The target is protein GrpE from the Bacteroidota/Chlorobiota group.

Target sequence: MSKKEHEEILEDSEKEVLEEDQAESSKNISSEDSNEEVKDEKELRIEELEAEIAVVKDTMLRKAAELENVRKRVQKERYQLREQVKAEAMQDFLPLNDDLLRTLDASKDSSVDENFLAGVEMVSQKFAEILAKHGIEKIDDTGVPFDVNLHDALLRQPATDEKTPSDTVLQVLERGYRMGEKVIKHAKVIVSQ

Starting minibinder sequence: SSSSFSSSLRKSARPRIARLDAEIRAFENGDEDDDESKEERFDKIIELAQEALDMLEEIIASL

Co-folded model of the target and the binder:
Amino acid sequence: MSKKEHEEILEDSEKEVLEEDQAESSKNISSEDSNEEVKDEKELRIEELEAEIAVVKDTMLRKAAELENVRKRVQKERYQLREQVKAEAMQDFLPLNDDLLRTLDASKDSSVDENFLAGVEMVSQKFAEILAKHGIEKIDDTGVPFDVNLHDALLRQPATDEKTPSDTVLQVLERGYRMGEKVIKHAKVIVSQ
Amino acid sequence: SSSSFSSSLRKSARPRIARLDAEIRAFENGDEDDDESKEERFDKIIELAQEALDMLEEIIASL
Repeated sequence: MSKKEHEEILEDSEKEVLEEDQAESSKNISSEDSNEEVKDEKELRIEELEAEIAVVKDTMLRKAAELENVRKRVQKERYQLREQVKAEAMQDFLPLNDDLLRTLDASKDSSVDENFLAGVEMVSQKFAEILAKHGIEKIDDTGVPFDVNLHDALLRQPATDEKTPSDTVLQVLERGYRMGEKVIKHAKVIVSQ
Repeated sequence: SSSSFSSSLRKSARPRIARLDAEIRAFENGDEDDDESKEERFDKIIELAQEALDMLEEIIASL
């Protein structure tokens, strides 16, 4: 490679190569043609291989970036799918607490065993803990404005308090549930006229 | 865990949830089985509910 450095020196000492008159260019061409042919056999092959290596390296870098982007997208999609499947599984179980509370109400007119009441409360509390652990929030506020994204109005009736605006949630007949911004079940409500 | 395994668990949970709902509705409607005491029916409801919650936790853990 030191010969290539000498040729750069020759170019430097010969800014006069730029004199490029036809005879001098012809003489320089003859000298460079001979030098270029000998240099060209091995040095052209080296330059060719270096260019090929550069193209392969660029392609590898682009592919690596594409793979990283795909990896990130797959990880995000897996997380979103897991959250969706979790929400779907919990939908099958959301009526459980309401059903147990209905059992308590139905047993009210019968002498109810204290062990049954304790059992129902224990199961209801465990269910509430599972919901909270997984980010599911109840939709059961009263005295709030009706929101079509959160509530289903089953009945409209006059408020007992004249200060209550119209379209206010008076009572929640069935709880709703949401997981973040996704509403899993709308609350069924009575609203003010 | 495999989505096939969690899907299988969800499918097996649905009949148990349906049985719990049927038992609760029978109690609400006053459908009394002469062979069962009220206490036995309550214990059955609580047991089914506990089993349903255990399955829910198992489904989530399989994700």

All structures and binding outcomes described here are computed predictions, not measurements.

The first mutant puts valine in place of Ile24, which sits in the binder's first helix against the target's Asp99. Predicted binding is greatly improved, and this becomes the working design. Val24 touches both Asp99 and the target's Arg102, while binder Asp21 also settles against Asp99. The shorter side chain may let the helix sit more snugly.

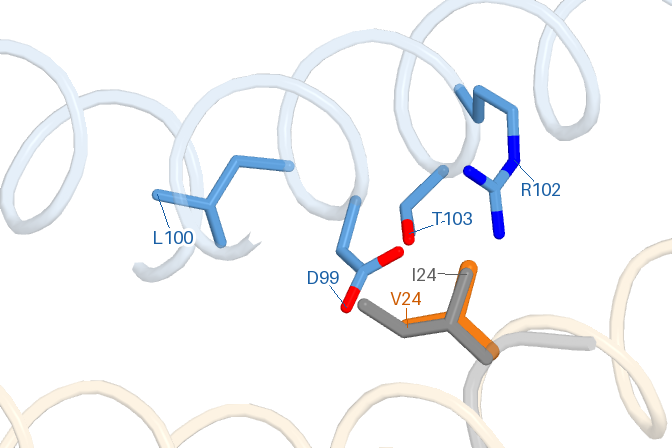
Valine in place of Ile24, with the old side chain gray, the new one orange and target residues, including Asp99 and Arg102, blue. Each close-up shows one of several predicted models, with close polar atoms joined by dashes; the discussion ignores those that don't recur across predictions.

In the second helix, leucine replaces Phe42, which lies against target Val112 and Phe116, and tryptophan replaces Ala52, which touches target Phe93. This mutant is a far poorer predicted binder and is dropped. Leu42 keeps both partners. Trp52 reaches Phe93, Pro95 and Leu96 of the target, while binder Ile17 and Leu20 lose hold of Phe93 and Leu96, suggesting that the bulky ring displaces the first helix.

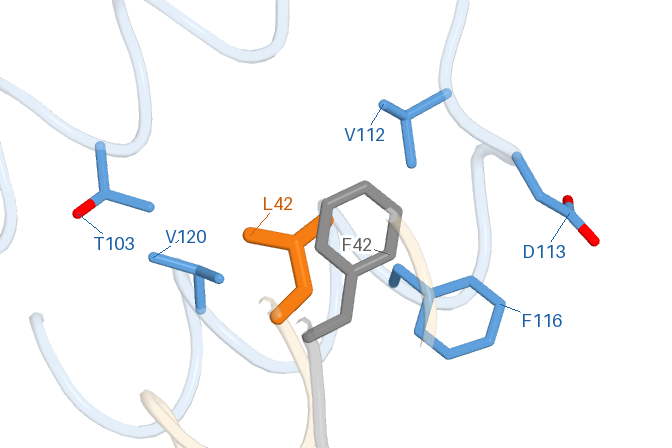
Leucine in place of Phe42, near target Val112 and Phe116.

Next come asparagine in place of Glu39 and lysine in place of Asp43, two second-helix acids with no steady target contact. Predicted binding is improved, and both substitutions join the working design. Asn39 hydrogen-bonds to the backbone of target Asp113, and both new residues rest on target Phe116. Shedding negative charge near an acidic loop may also help, though neither substitution is tested alone.

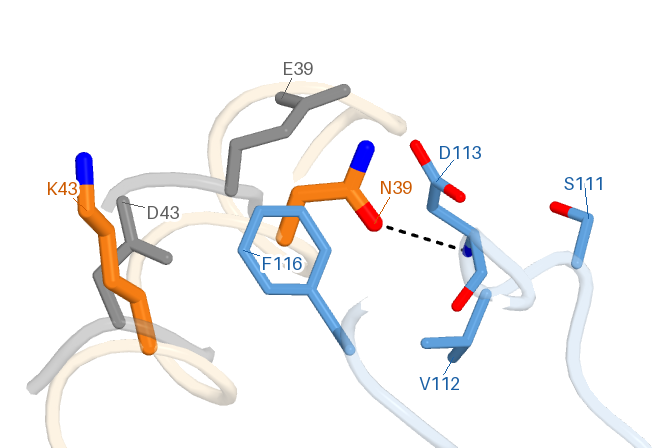
Asparagine and lysine in place of Glu39 and Asp43, near target Asp113 and Phe116.

Tyrosine takes the place of Ile17, which meets target Phe93, and leucine that of Asp35, which hydrogen-bonds to target Ser111. Predicted binding is reduced, so neither is kept. Tyr17 trades its hydrophobic contact for a hydrogen bond to the target's Asp92 backbone, and Leu35 only grazes the Ser111 loop. Either loss could be responsible.

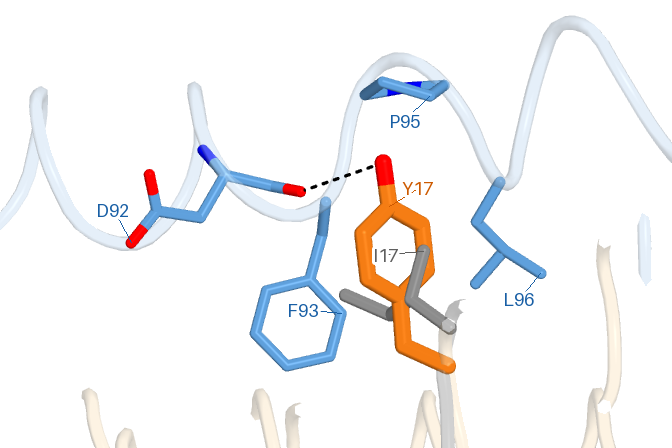
Tyrosine in place of Ile17, near target Asp92 and Phe93.

Binder Asp21, which touches target Asp99 and forms a salt bridge with Arg102, becomes lysine, while Met55, with no steady contact, becomes asparagine. The result is a poorer predicted binder, and the working design stands. Lys21 hardly reaches Asp99, and Asn55 just brushes target Phe93. A positive charge beside Arg102 may be unfavorable, but the substitution at 55 could also contribute.

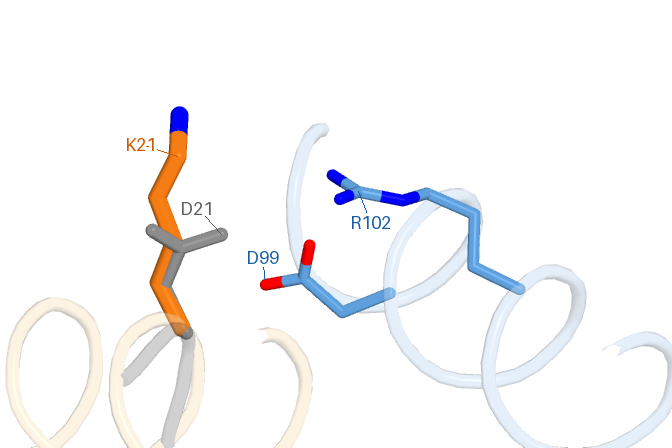
Lysine in place of Asp21, near target Asp99 and Arg102.

Another mutant has valine in place of Ile17, on target Phe93, and threonine in place of Leu56, which nestles among target Ala89, Met90, Phe93 and Phe127. Predicted binding is sharply reduced, and the pair is discarded. Val17 still meets Phe93, but Thr56 retains only Met90 and Phe93. A small polar residue probably fills this hydrophobic patch poorly, though valine may share the blame.

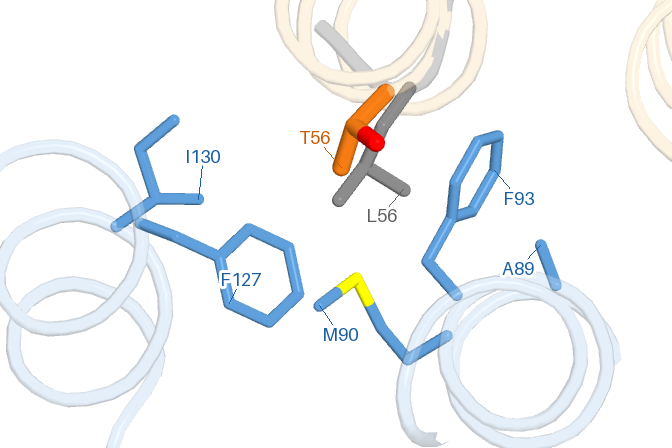
Threonine in place of Leu56, near target Met90, Phe93 and Phe127.

Tyrosine replaces Phe27, whose ring in the first helix lies on target Ala106, Ser107 and Val112. Predicted binding is essentially unchanged, and phenylalanine stays. Tyr27 has the same partners, so the hydroxyl seems to add little.

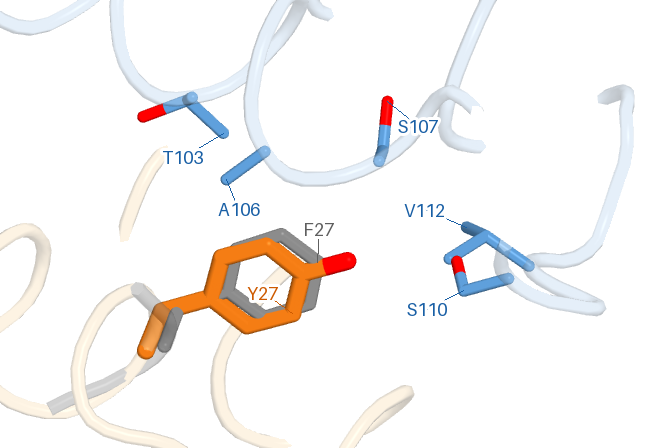
Tyrosine in place of Phe27, near target Ala106, Ser107 and Val112.

Leucine in place of Phe42 is now paired with serine in place of Ala49. Here Phe42 touches target Thr103, Ser107, Val112, Phe116 and Val120, whereas Ala49 only skims Leu96, Leu100 and Val123. This is a better predicted binder and becomes the working design. Leu42 keeps Val112 and Phe116, Ser49 sits against Leu100, and binder Phe27 regains an earlier contact with Thr103. The helices may settle more comfortably, though the credit cannot be divided. The result also points to Trp52 as the likelier problem in the earlier Leu42 mutant.

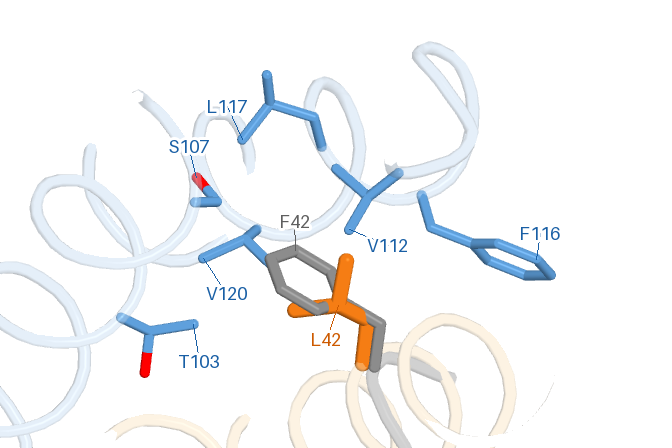
Leucine in place of Phe42, near target Thr103, Val112 and Phe116.

Along the second helix, leucine replaces Ile46, on target Phe116, Gly119 and Val120, and glutamate replaces Ile60, on target Met90 and His134. Predicted binding is about the same, and neither is adopted. Leu46 keeps its partners. Glu60 gives up Met90 but forms a salt bridge with target Lys133 and a hydrogen bond with His134, perhaps an even trade.

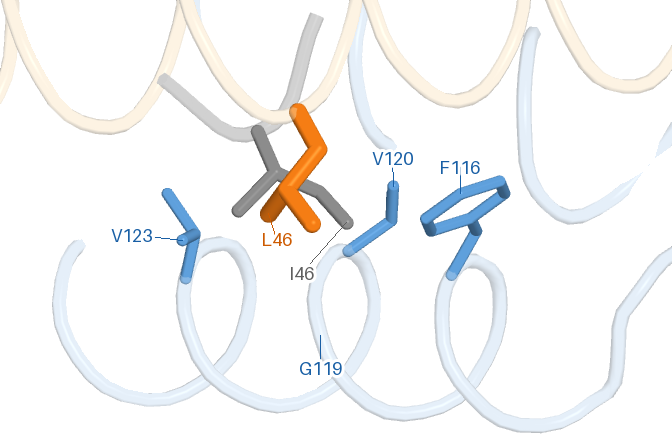
Leucine in place of Ile46, near target Phe116, Gly119 and Val120.

Near the binder's N-terminus, leucine goes in place of Ser3, which has no steady contact. With predicted binding unchanged, serine remains. Leu3 does reach target Leu81 and Val85, but contact this peripheral seems to count for little.

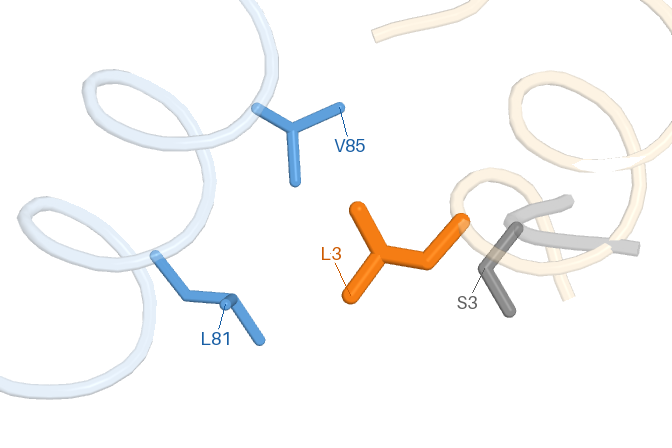
Leucine in place of Ser3, near target Leu81 and Val85.

Binder Ile17, on target Phe93, becomes leucine, and Leu20, on target Leu96, becomes asparagine. The mutant is a comparable predicted binder and is not kept. Leu17 holds Phe93, Asn20 scarcely touches Leu96 or Asp99, and binder Arg14 loses its salt bridge to target Asp92. The contacts do not explain why these losses cost so little.

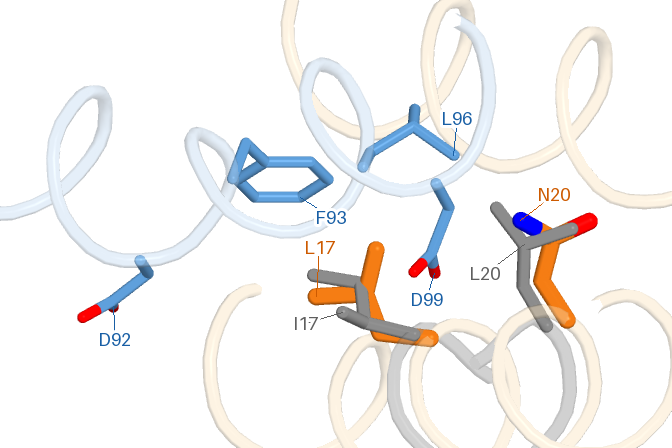
Leucine and asparagine in place of Ile17 and Leu20, near target Phe93 and Leu96.

Threonine is tried in place of Asp21, which lies beside target Asp99 and pairs with Arg102. Predicted binding holds steady, and aspartate stays. Thr21 lacks the salt bridge but hydrogen-bonds to Asp99 without like-charge repulsion, which may compensate.

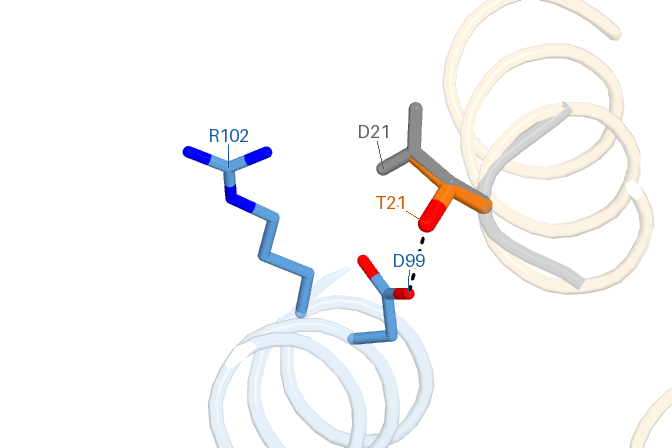
Threonine in place of Asp21, near target Asp99 and Arg102.

Leucine in place of Ile17, on target Phe93, is combined with valine in place of Leu53, which spans target Leu96, Val123, Lys126, Phe127 and Ile130. Predicted binding is roughly unchanged, as is the working design. Leu17 keeps Phe93, while Val53 retains only Lys126 and Phe127. Leucine's full reach is apparently dispensable at 53.

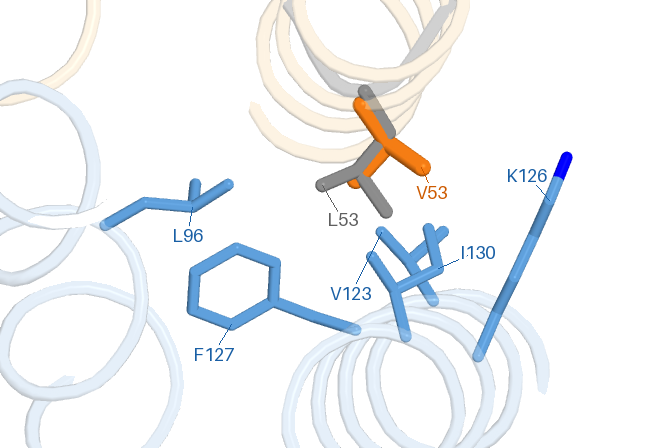
Valine in place of Leu53, near target Lys126 and Phe127.

Aspartate replaces Glu28, a salt-bridge partner of target Arg102, and arginine replaces Leu56, which rests on target Met90, Phe93 and Phe127. This much poorer predicted binder is set aside. Asp28 loses Arg102 and touches target Ala106 instead. Arg56 swaps Phe127 for Ile130, and binder Asp54 and Glu57 lose their salt bridges to target Lys126. A charge in the hydrophobic patch is a likely cause, consistent with the Thr56 mutant, although the shortened acid may matter too.

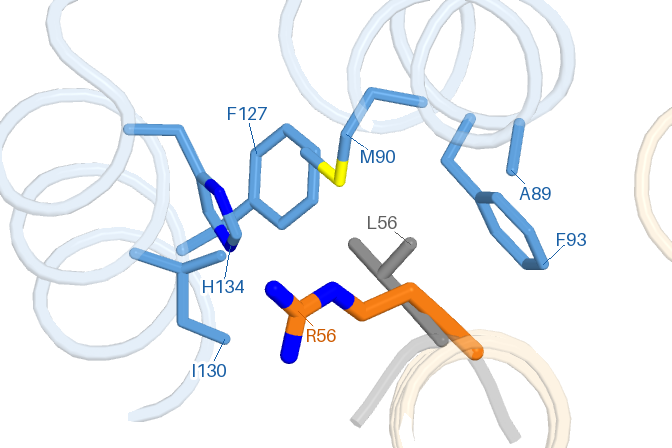
Arginine in place of Leu56, near target Met90, Phe93, Phe127 and Ile130.

On its own, leucine goes in place of Ile17, against target Phe93. Predicted binding is no different, so isoleucine remains. Leu17 preserves that contact, as might be expected of an isomer, and the accompanying loss of binder Arg14's salt bridge to target Asp92 seems to matter little.

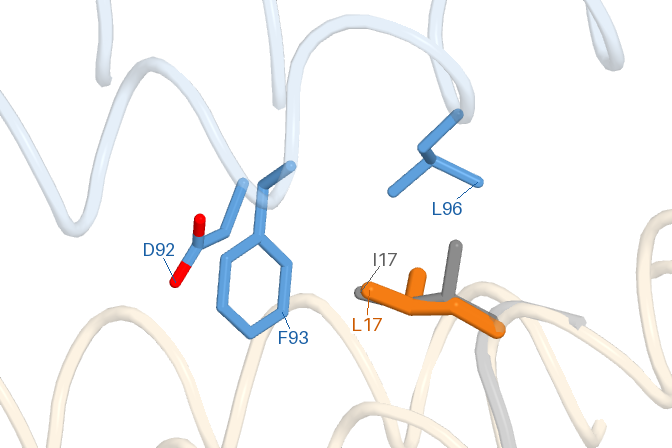
Leucine in place of Ile17, near target Asp92 and Phe93.

Threonine replaces Ser37, a second-helix residue without steady target contact. Predicted binding is unchanged, and the substitution is not retained. Thr37 likewise stays clear of the target, which probably explains the result.

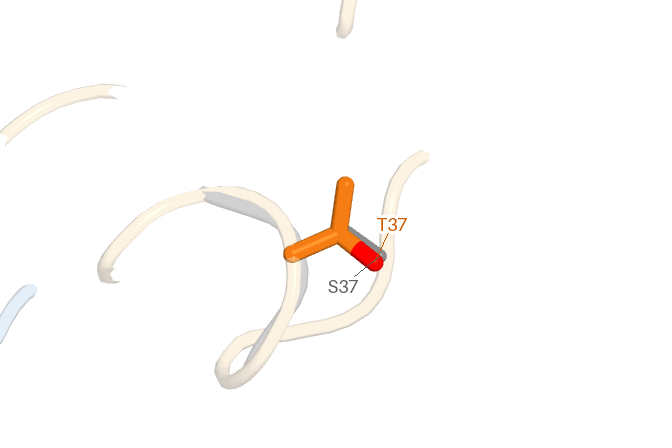
Threonine in place of Ser37, with no target residue close enough to draw.

Tyrosine in place of Phe27, now on target Thr103, Ala106, Ser107 and Val112, comes with alanine in place of Asp54, which pairs with target Lys126. The mutant is a similar predicted binder and is not adopted. Tyr27 hydrogen-bonds to Ser107 but loses Val112, and Ala54 makes no steady contact. Binder Glu57 still pairs with Lys126, which may make Asp54 expendable.

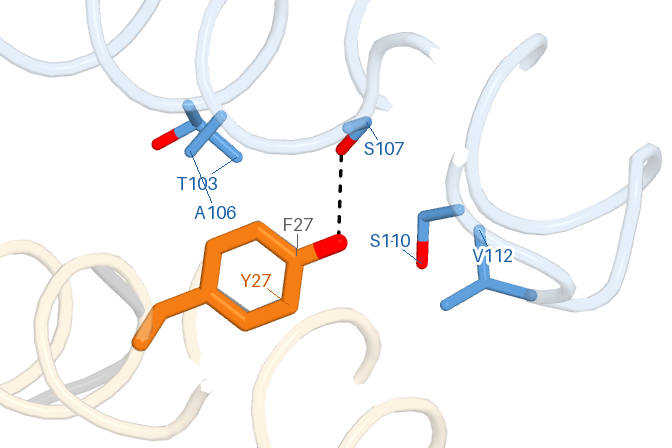
Tyrosine in place of Phe27, near target Thr103, Ala106 and Ser107.

Methionine replaces Leu20, on target Leu96, and tyrosine replaces Glu57, which pairs with target Lys126 and touches Ile130. Predicted binding stays level, and neither is carried forward. Met20 extends its reach to target Asp99 and Leu100, while Tyr57 keeps only Ile130 and binder Asp54 also loses Lys126. Extra packing may offset the lost salt bridges, or both may be minor.

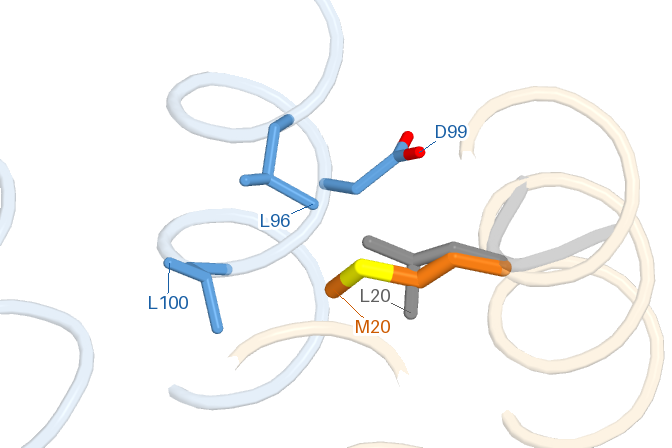
Methionine in place of Leu20, near target Leu96, Asp99 and Leu100.

The best design overall carries Val24, Asn39, Leu42, Lys43 and Ser49. It is a far better predicted binder than the starting design, and its interface is modelled with confidence.

Final sequence: SSSSFSSSLRKSARPRIARLDAEVRAFENGDEDDDESKNERLKKIIELSQEALDMLEEIIASL

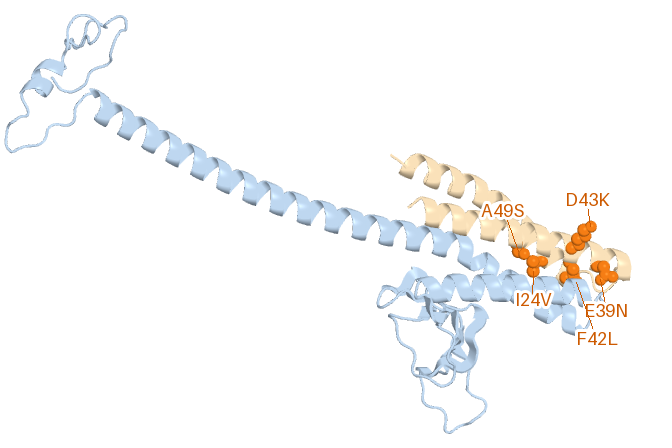
The whole final complex, with the target pale blue, the binder pale orange and side chains that differ from the start as orange spheres.

The predictions favor a binder that covers the target's hydrophobic face with well-fitted side chains. That means leucine at binder position 56 against target Met90, Phe93 and Phe127, isoleucine or leucine at 17 on Phe93 and at 46 on Phe116, and leucine or valine at 53. Compact residues suit 24, 49 and 52, with valine at 24 the clearest single gain, and either phenylalanine or tyrosine serves at 27. Near target Asp113 and Phe116, the predictions prefer Asn39 with Lys43 over acids, and Leu42 in combination with Ser49.

Beside target Arg102, they favor keeping Glu28 and either aspartate or threonine at 21. The salt bridges to target Asp92 and Lys126 appear less important, and added packing at position 3 brings no predicted gain. The substitutions to avoid, each seen only alongside another, are polar or charged residues at 56, tryptophan at 52, lysine at 21, and tyrosine at 17 or leucine at 35.